Substitutions in a nanobody against a VapC toxin

The target is a bacterial type II toxin-antitoxin system VapC family toxin: MSSRLLLDTHVALWWFSANPRLNAESLEEIAQSECWLSAASVWEVAIKFKLGKLPITPTAFLVAANVGGFRLLNITPSHTIATADLPVFHSDPFDRLLLAQAKLEKLTLITADNTLLAYGKNVRCL

The starting nanobody, numbered sequentially along its chain, is: QVQLVESGGGSVQAGGSLRLSCAASGSIEDLELVAWFRQAPGKGREGVAVILGKPIYADAVKGRFTISQDNAKNTLYLQMNSLKPEDTAMYYCAALDKSSSGARSIGLDEDLYWGQGTQVTVSS

Backbone model:
């Protein structure tokens, strides 16, 4: 019954903070699944921290992921190349990289952004 | 600069309990996070529990260990219940300073302040 999930940056943050936007069904699924977190999400946290949009540093985010049992997914040239094959529905480079990684690594991308559903069945919106 | 000193390690039979303490030289509430890590012989250091807004635990210790802090005493605690032989390890206290930018992080070991460790041995 275990799924292989890639959490986008915001979903991971909600998990770490026990944000009520994660309902009981989502919490149970994440707890029972093999969960991954991309280096792209660490990079996004770094940017938002520097801009004052997040209070958590990228190092603290990575520690929380490590303790929480998340598998860390490095960015490879194959991942970055694969972004070129994505339809131009969405221009955010972080989202495009996460989509490419999920497709290539056969992970289900869990996101709060319903516009990403257009990319296919390997994307699920909360 | 923060100095961390662990205490409370020791030997205990399986099923037993221990409480680890970590005294900080500065105000613990000025730290961005506080955490416990452990390292078993011949293995890498692994995260056990962290407080970042709320407690987060490694799967192996959920329901058995409780991380907490006492800001007035500048002390971090790890209550370890229902101990198992696989919990045998050197336990380290770690902290991240709120002033850290993280801009030149080479790795977690270099971005965190670390204590010297306290040994926990669980016999069957």

All structures and outcomes here come from computation, and none has been measured in an experiment.

With the starting nanobody as the baseline, what does I56Y in CDR2 do?

Prediction: The mutant is strongly disfavored by the calculation. Binder I56 rests against F16 on a target helix, whereas with tyrosine the nanobody cannot be placed reliably. The larger ring and its hydroxyl may fit poorly where a compact hydrocarbon sat.

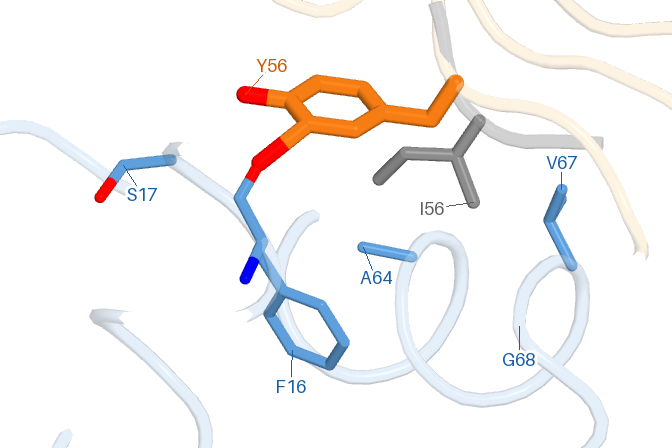
I56Y near target F16, A64 and V67, with the old side chain gray, the new one orange and target residues blue. Throughout, dashed lines are the polar contacts of just the one model drawn; some don't hold up in repeat predictions, and the text doesn't count them.

How does G102R in CDR3 compare with the baseline?

Prediction: The calculation rates the two about equally. Glycine only grazes target T59, and arginine finds no lasting partner, so its charge apparently goes unused. G102 stays.

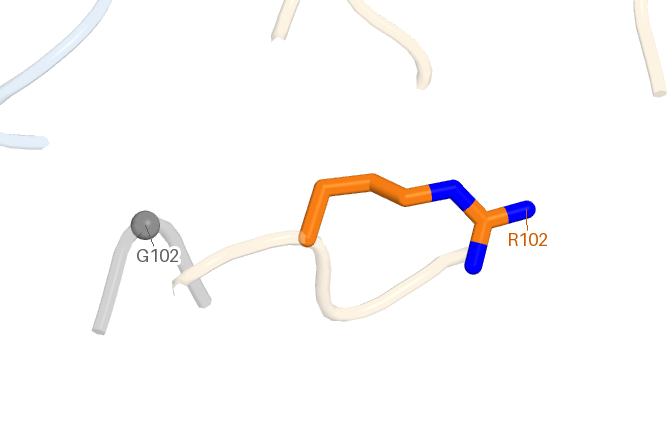
G102R, with the old binder overlaid on the new pose and no target residue near enough to draw.

What happens when CDR2 and CDR3 change together in I56N+S100T?

Prediction: The pair is predicted to destabilize the complex severely. Binder I56 lay against target F16 and S100 just brushed target T57, but the mutant has no dependable pose. Polar asparagine seems a poor partner for a phenyl ring, although this mutant alone cannot separate the two substitutions.

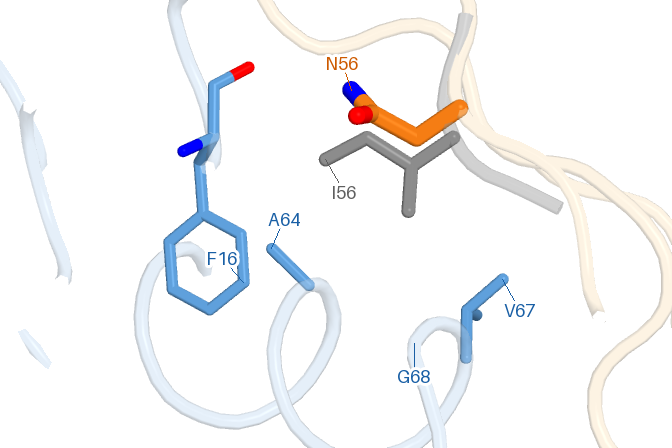
I56N near target F16, A64, V67 and G68.

What is the effect of L108K in CDR3?

Prediction: It is heavily disfavored by the calculation. Leucine nestles against L62 and V63 on a target helix, and with lysine the arrangement of the complex becomes uncertain. A charged amine probably loses its surrounding water there and gets little in return.

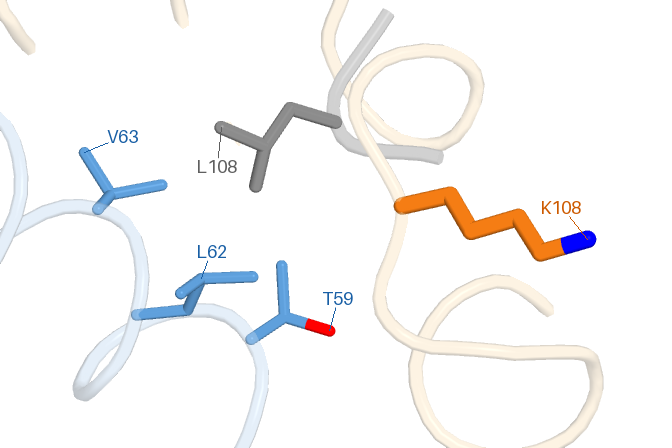
L108K beside target T59, L62 and V63.

How does the complex respond to L52D in CDR2?

Prediction: A large destabilization is expected. L52 spans the target's loop residue I56 and helix residue A60, while the aspartate mutant yields no trustworthy placement. Aspartate is shorter and charged, so it likely covers less of this nonpolar patch and is costly to bury.

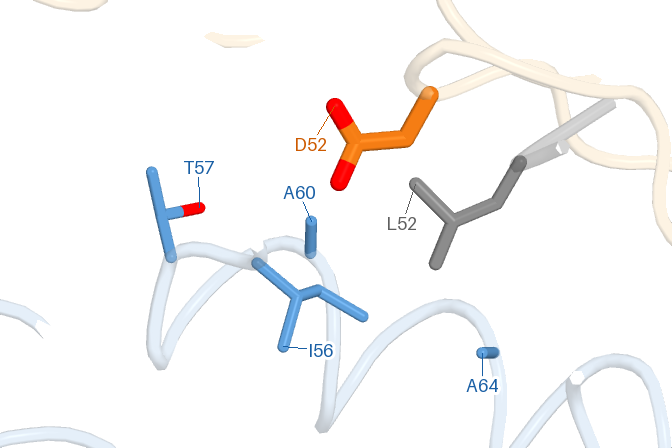
L52D beside target I56, T57, A60 and A64.

What does S105P in CDR3 do?

Prediction: The substitution is predicted to destabilize the complex. Neither residue keeps hold of the target, so contacts do not explain the loss. Proline restricts the backbone and removes an amide hydrogen, which might disturb the loop's shape.

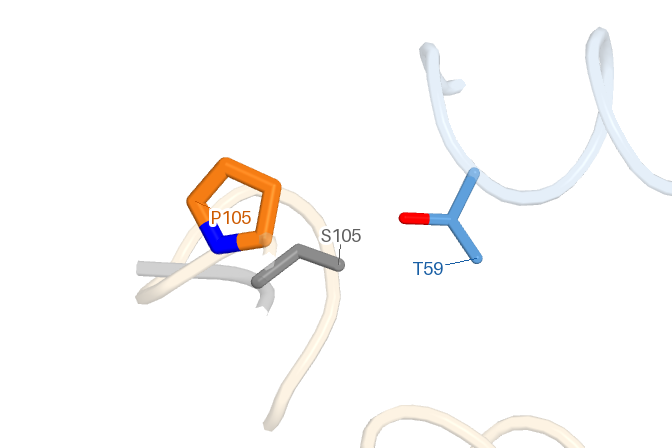
S105P near target T59.

How does I56V+L96E, in CDR2 and CDR3, fare?

Prediction: The calculation disfavors it. In the baseline, binder I56 meets target F16 and L96 lies on target T59 and A60; the mutant's pose is too uncertain to read. Valine trims a methyl group from one contact and glutamate brings charge to the other, so either could be responsible. The starting sequence remains the baseline.

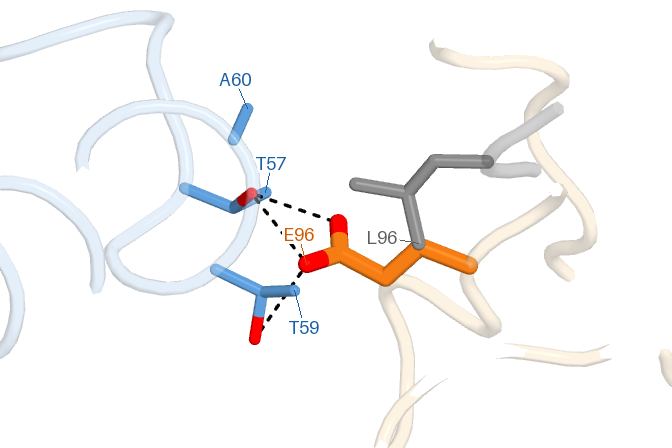
L96E beside target T57, T59 and A60.

What follows from S100D in CDR3?

Prediction: Stability is expected to be essentially unchanged. Serine's faint contact with target T57 disappears, and aspartate makes no persistent one. Elsewhere, the binder's G47 backbone gains a hydrogen bond to target N66, which binder L108 now also touches, with no net benefit. Serine is retained.

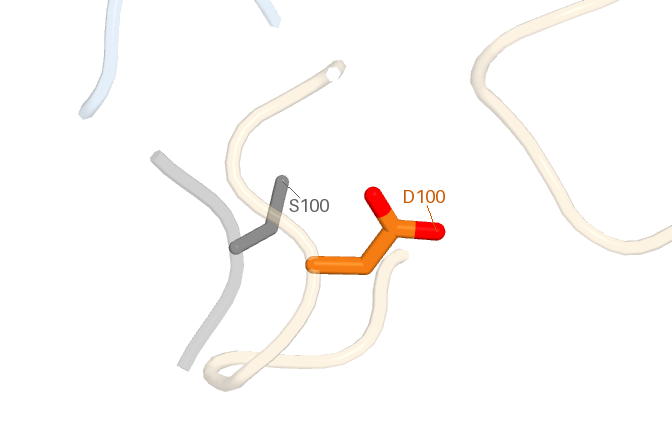
S100D, with no target residue within drawing range.

What does L33F in CDR1 do?

Prediction: This mutant is predicted to destabilize the complex greatly. Leucine fits against target A60 and V63, but phenylalanine leaves the pose unresolved. Both are hydrophobic, so shape is the likelier issue: a rigid ring may not fit so close to the helix.

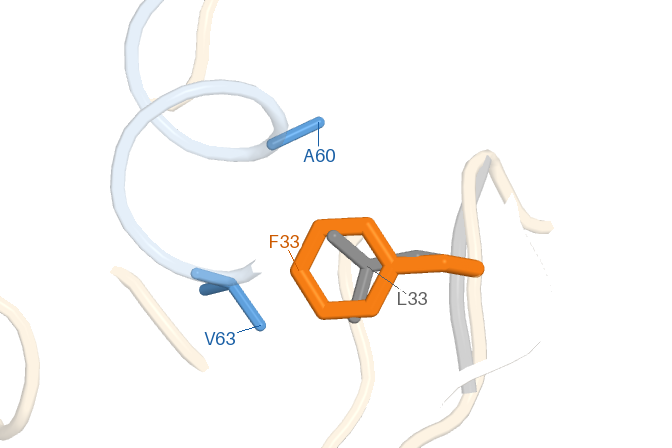
L33F beside target A60 and V63.

How does K54R in CDR2 compare?

Prediction: It is favored by the calculation. Lysine lies along target S17 and A18, where a helix gives way to a loop. Arginine keeps both contacts and adds a hydrogen bond to the backbone of target W15. Its guanidinium group offers several hydrogen bond donors, which plausibly suits backbone carbonyls at the end of a helix. K54R joins the baseline.

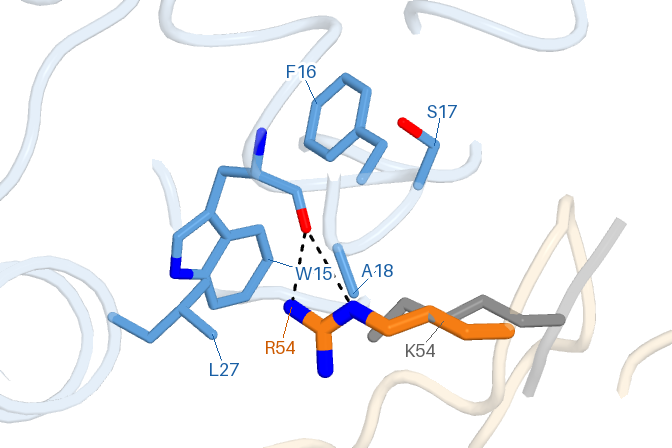
K54R near target W15, F16, S17 and A18.

On that baseline, what is the effect of D109E in CDR3?

Prediction: The substitution is predicted to stabilize the complex. Neither acid engages the target consistently, but binder K98 gains a hydrogen bond to the backbone of target P55. The extra methylene may act indirectly by adjusting CDR3, though the contacts do not show how. D109E is carried forward.

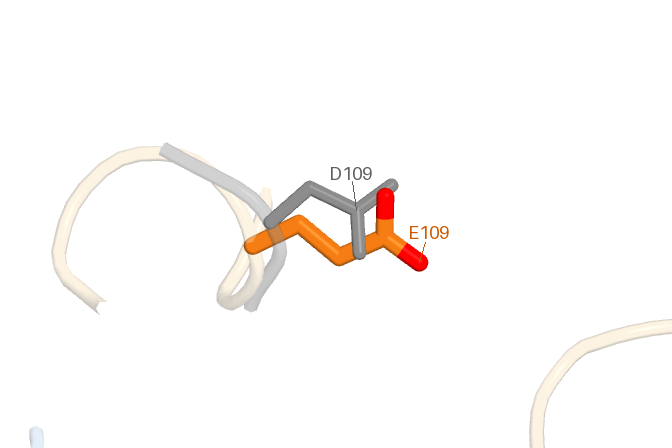
D109E, with no target residue close enough to show.

What happens when a glycine in CDR2 and another in CDR3 are replaced in G53F+G107T?

Prediction: The calculation favors the pair. Neither glycine had a regular contact with the target. F53 now lies against target F16, S17 and I56, while T107 remains without a partner. Binder I56 also gains contact with target V67, and binder L112 with target V63. An aromatic ring covering a largely nonpolar patch is an appealing explanation, but neither substitution is tested alone. Both enter the baseline.

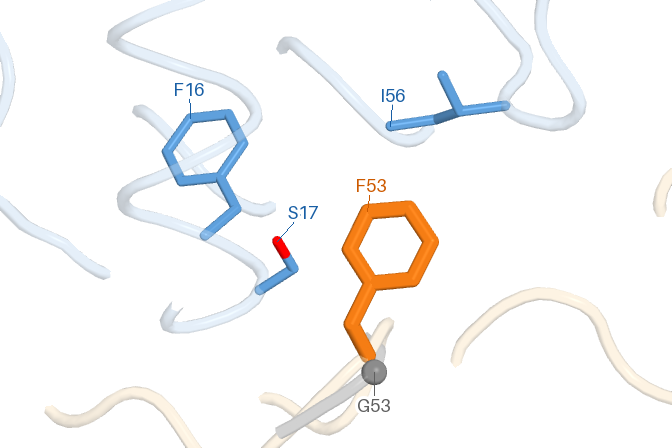
G53F beside target F16, S17 and I56.

What does S99P in CDR3 do?

Prediction: The calculation is indifferent to it. Serine had no sustained contact, whereas proline sits against target F49 and T57, and binder I106 reaches target P58. However, binder K98 loses both its contact with target F49 and its hydrogen bond to the target P55 backbone, and binder S101 loses its bond to target T57. Gains and losses appear to cancel, and S99 stays.

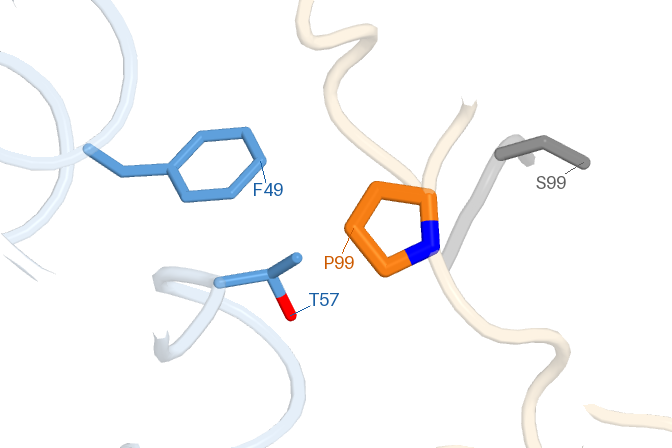
S99P beside target F49 and T57.

How does E29S+P55I, in CDR1 and CDR2, compare with the baseline?

Prediction: Neither sequence is clearly favored. Both binder positions lack stable target contacts before and after. Elsewhere, binder F37 and V50 pick up target V63, and the binder's G47 backbone bonds to target N66. Meanwhile binder F53 loses target F16, and binder S101 loses its hydrogen bonds to target T57 and T59. This looks like an even trade, and the pair is not kept.

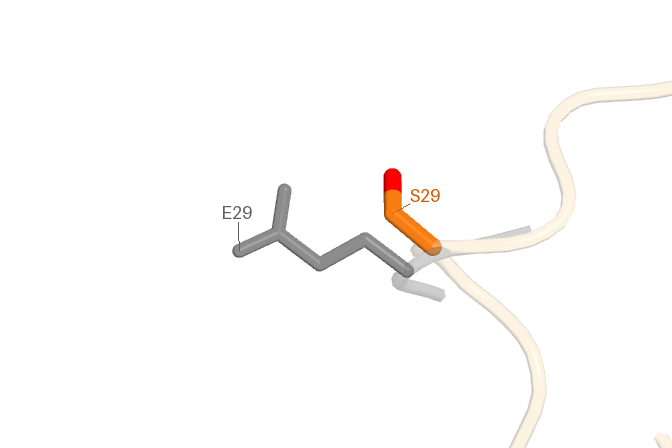
E29S, with no target residue near enough to appear.

What is the effect of K98R+G102R in CDR3?

Prediction: The complex is expected to be about as stable as before. R98 keeps lysine's contact with target F49 but not its hydrogen bond to the target P55 backbone. R102 again finds no partner where glycine skimmed target T59, and binder S101 loses its bonds to target T57 and T59. That these losses cost so little suggests the bonds are secondary. The baseline stands.

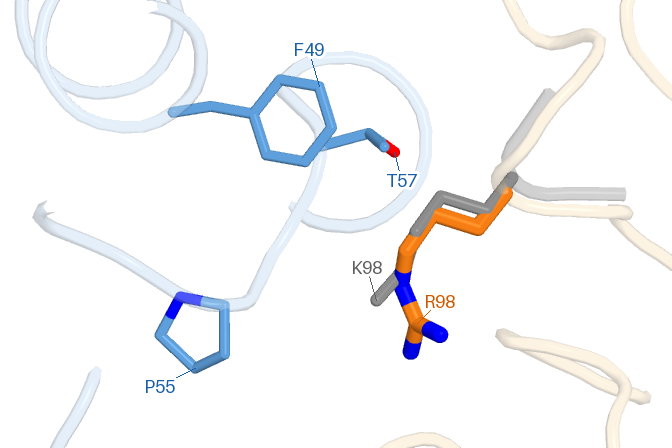
K98R near target F49, P55 and T57.

What does S100T in CDR3 do by itself?

Prediction: It leaves the computed stability roughly where it was. Neither residue holds a target contact on this baseline, although binder S101 loses its hydrogen bond to target T57. S100 is kept. This tolerance points to I56N as the likely cause of the earlier I56N+S100T loss, with the caveat that the baseline has since changed.

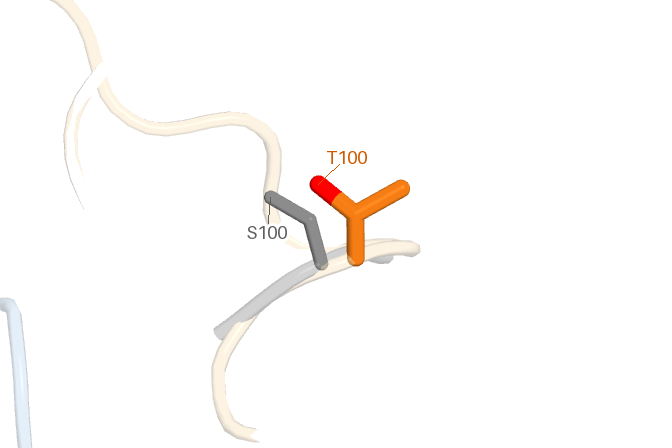
S100T, with no target residue close enough to draw.

The best design overall carries G53F+K54R+G107T+D109E. The calculation favors it strongly over the starting nanobody and models its interface with confidence.

Its sequence is: QVQLVESGGGSVQAGGSLRLSCAASGSIEDLELVAWFRQAPGKGREGVAVILFRPIYADAVKGRFTISQDNAKNTLYLQMNSLKPEDTAMYYCAALDKSSSGARSITLEEDLYWGQGTQVTVSS

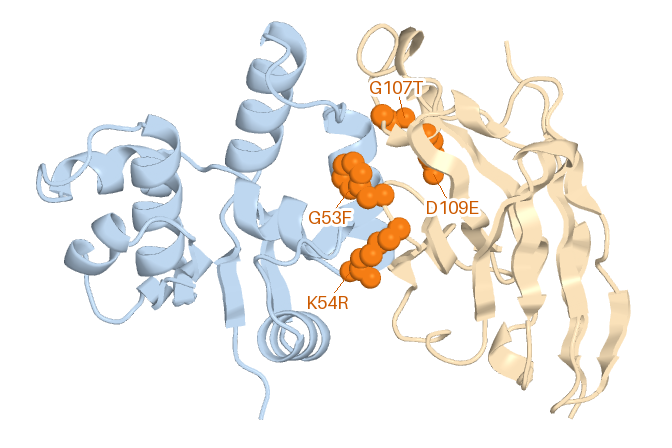
The whole final complex, with the target pale blue, the binder pale orange and side chains that differ from the start as orange spheres.

Against this target, the predictions favor a core of aliphatic side chains along the helix bearing T59, A60, L62, V63 and V67. Binder L33, L52 and L108 each suffer badly from the one replacement tried, and binder V50, L96 and L112 complete the patch. Binder position 56 does best as isoleucine, which in the final model touches target W15, F16 and V67. Every mutant that changes it is disfavored, though only tyrosine is tested alone.

Around target W15 to A18, the predictions favor arginine at binder position 54, which ends up bonded to the backbones of target W15 and F16. They also favor phenylalanine at 53 together with threonine at 107, and glutamate at 109, although 107 and 109 make no lasting target contact. Target T57 and T59 are met by polar side chains: binder E32 and D111, both untested, and S101, whose bonds appear dispensable. The substitutions tried at binder 99, 100 and 102 bring no predicted gain. What the calculation advises against is charge at binder 52 or 108, an aromatic ring at 33 or 56, and proline at 105.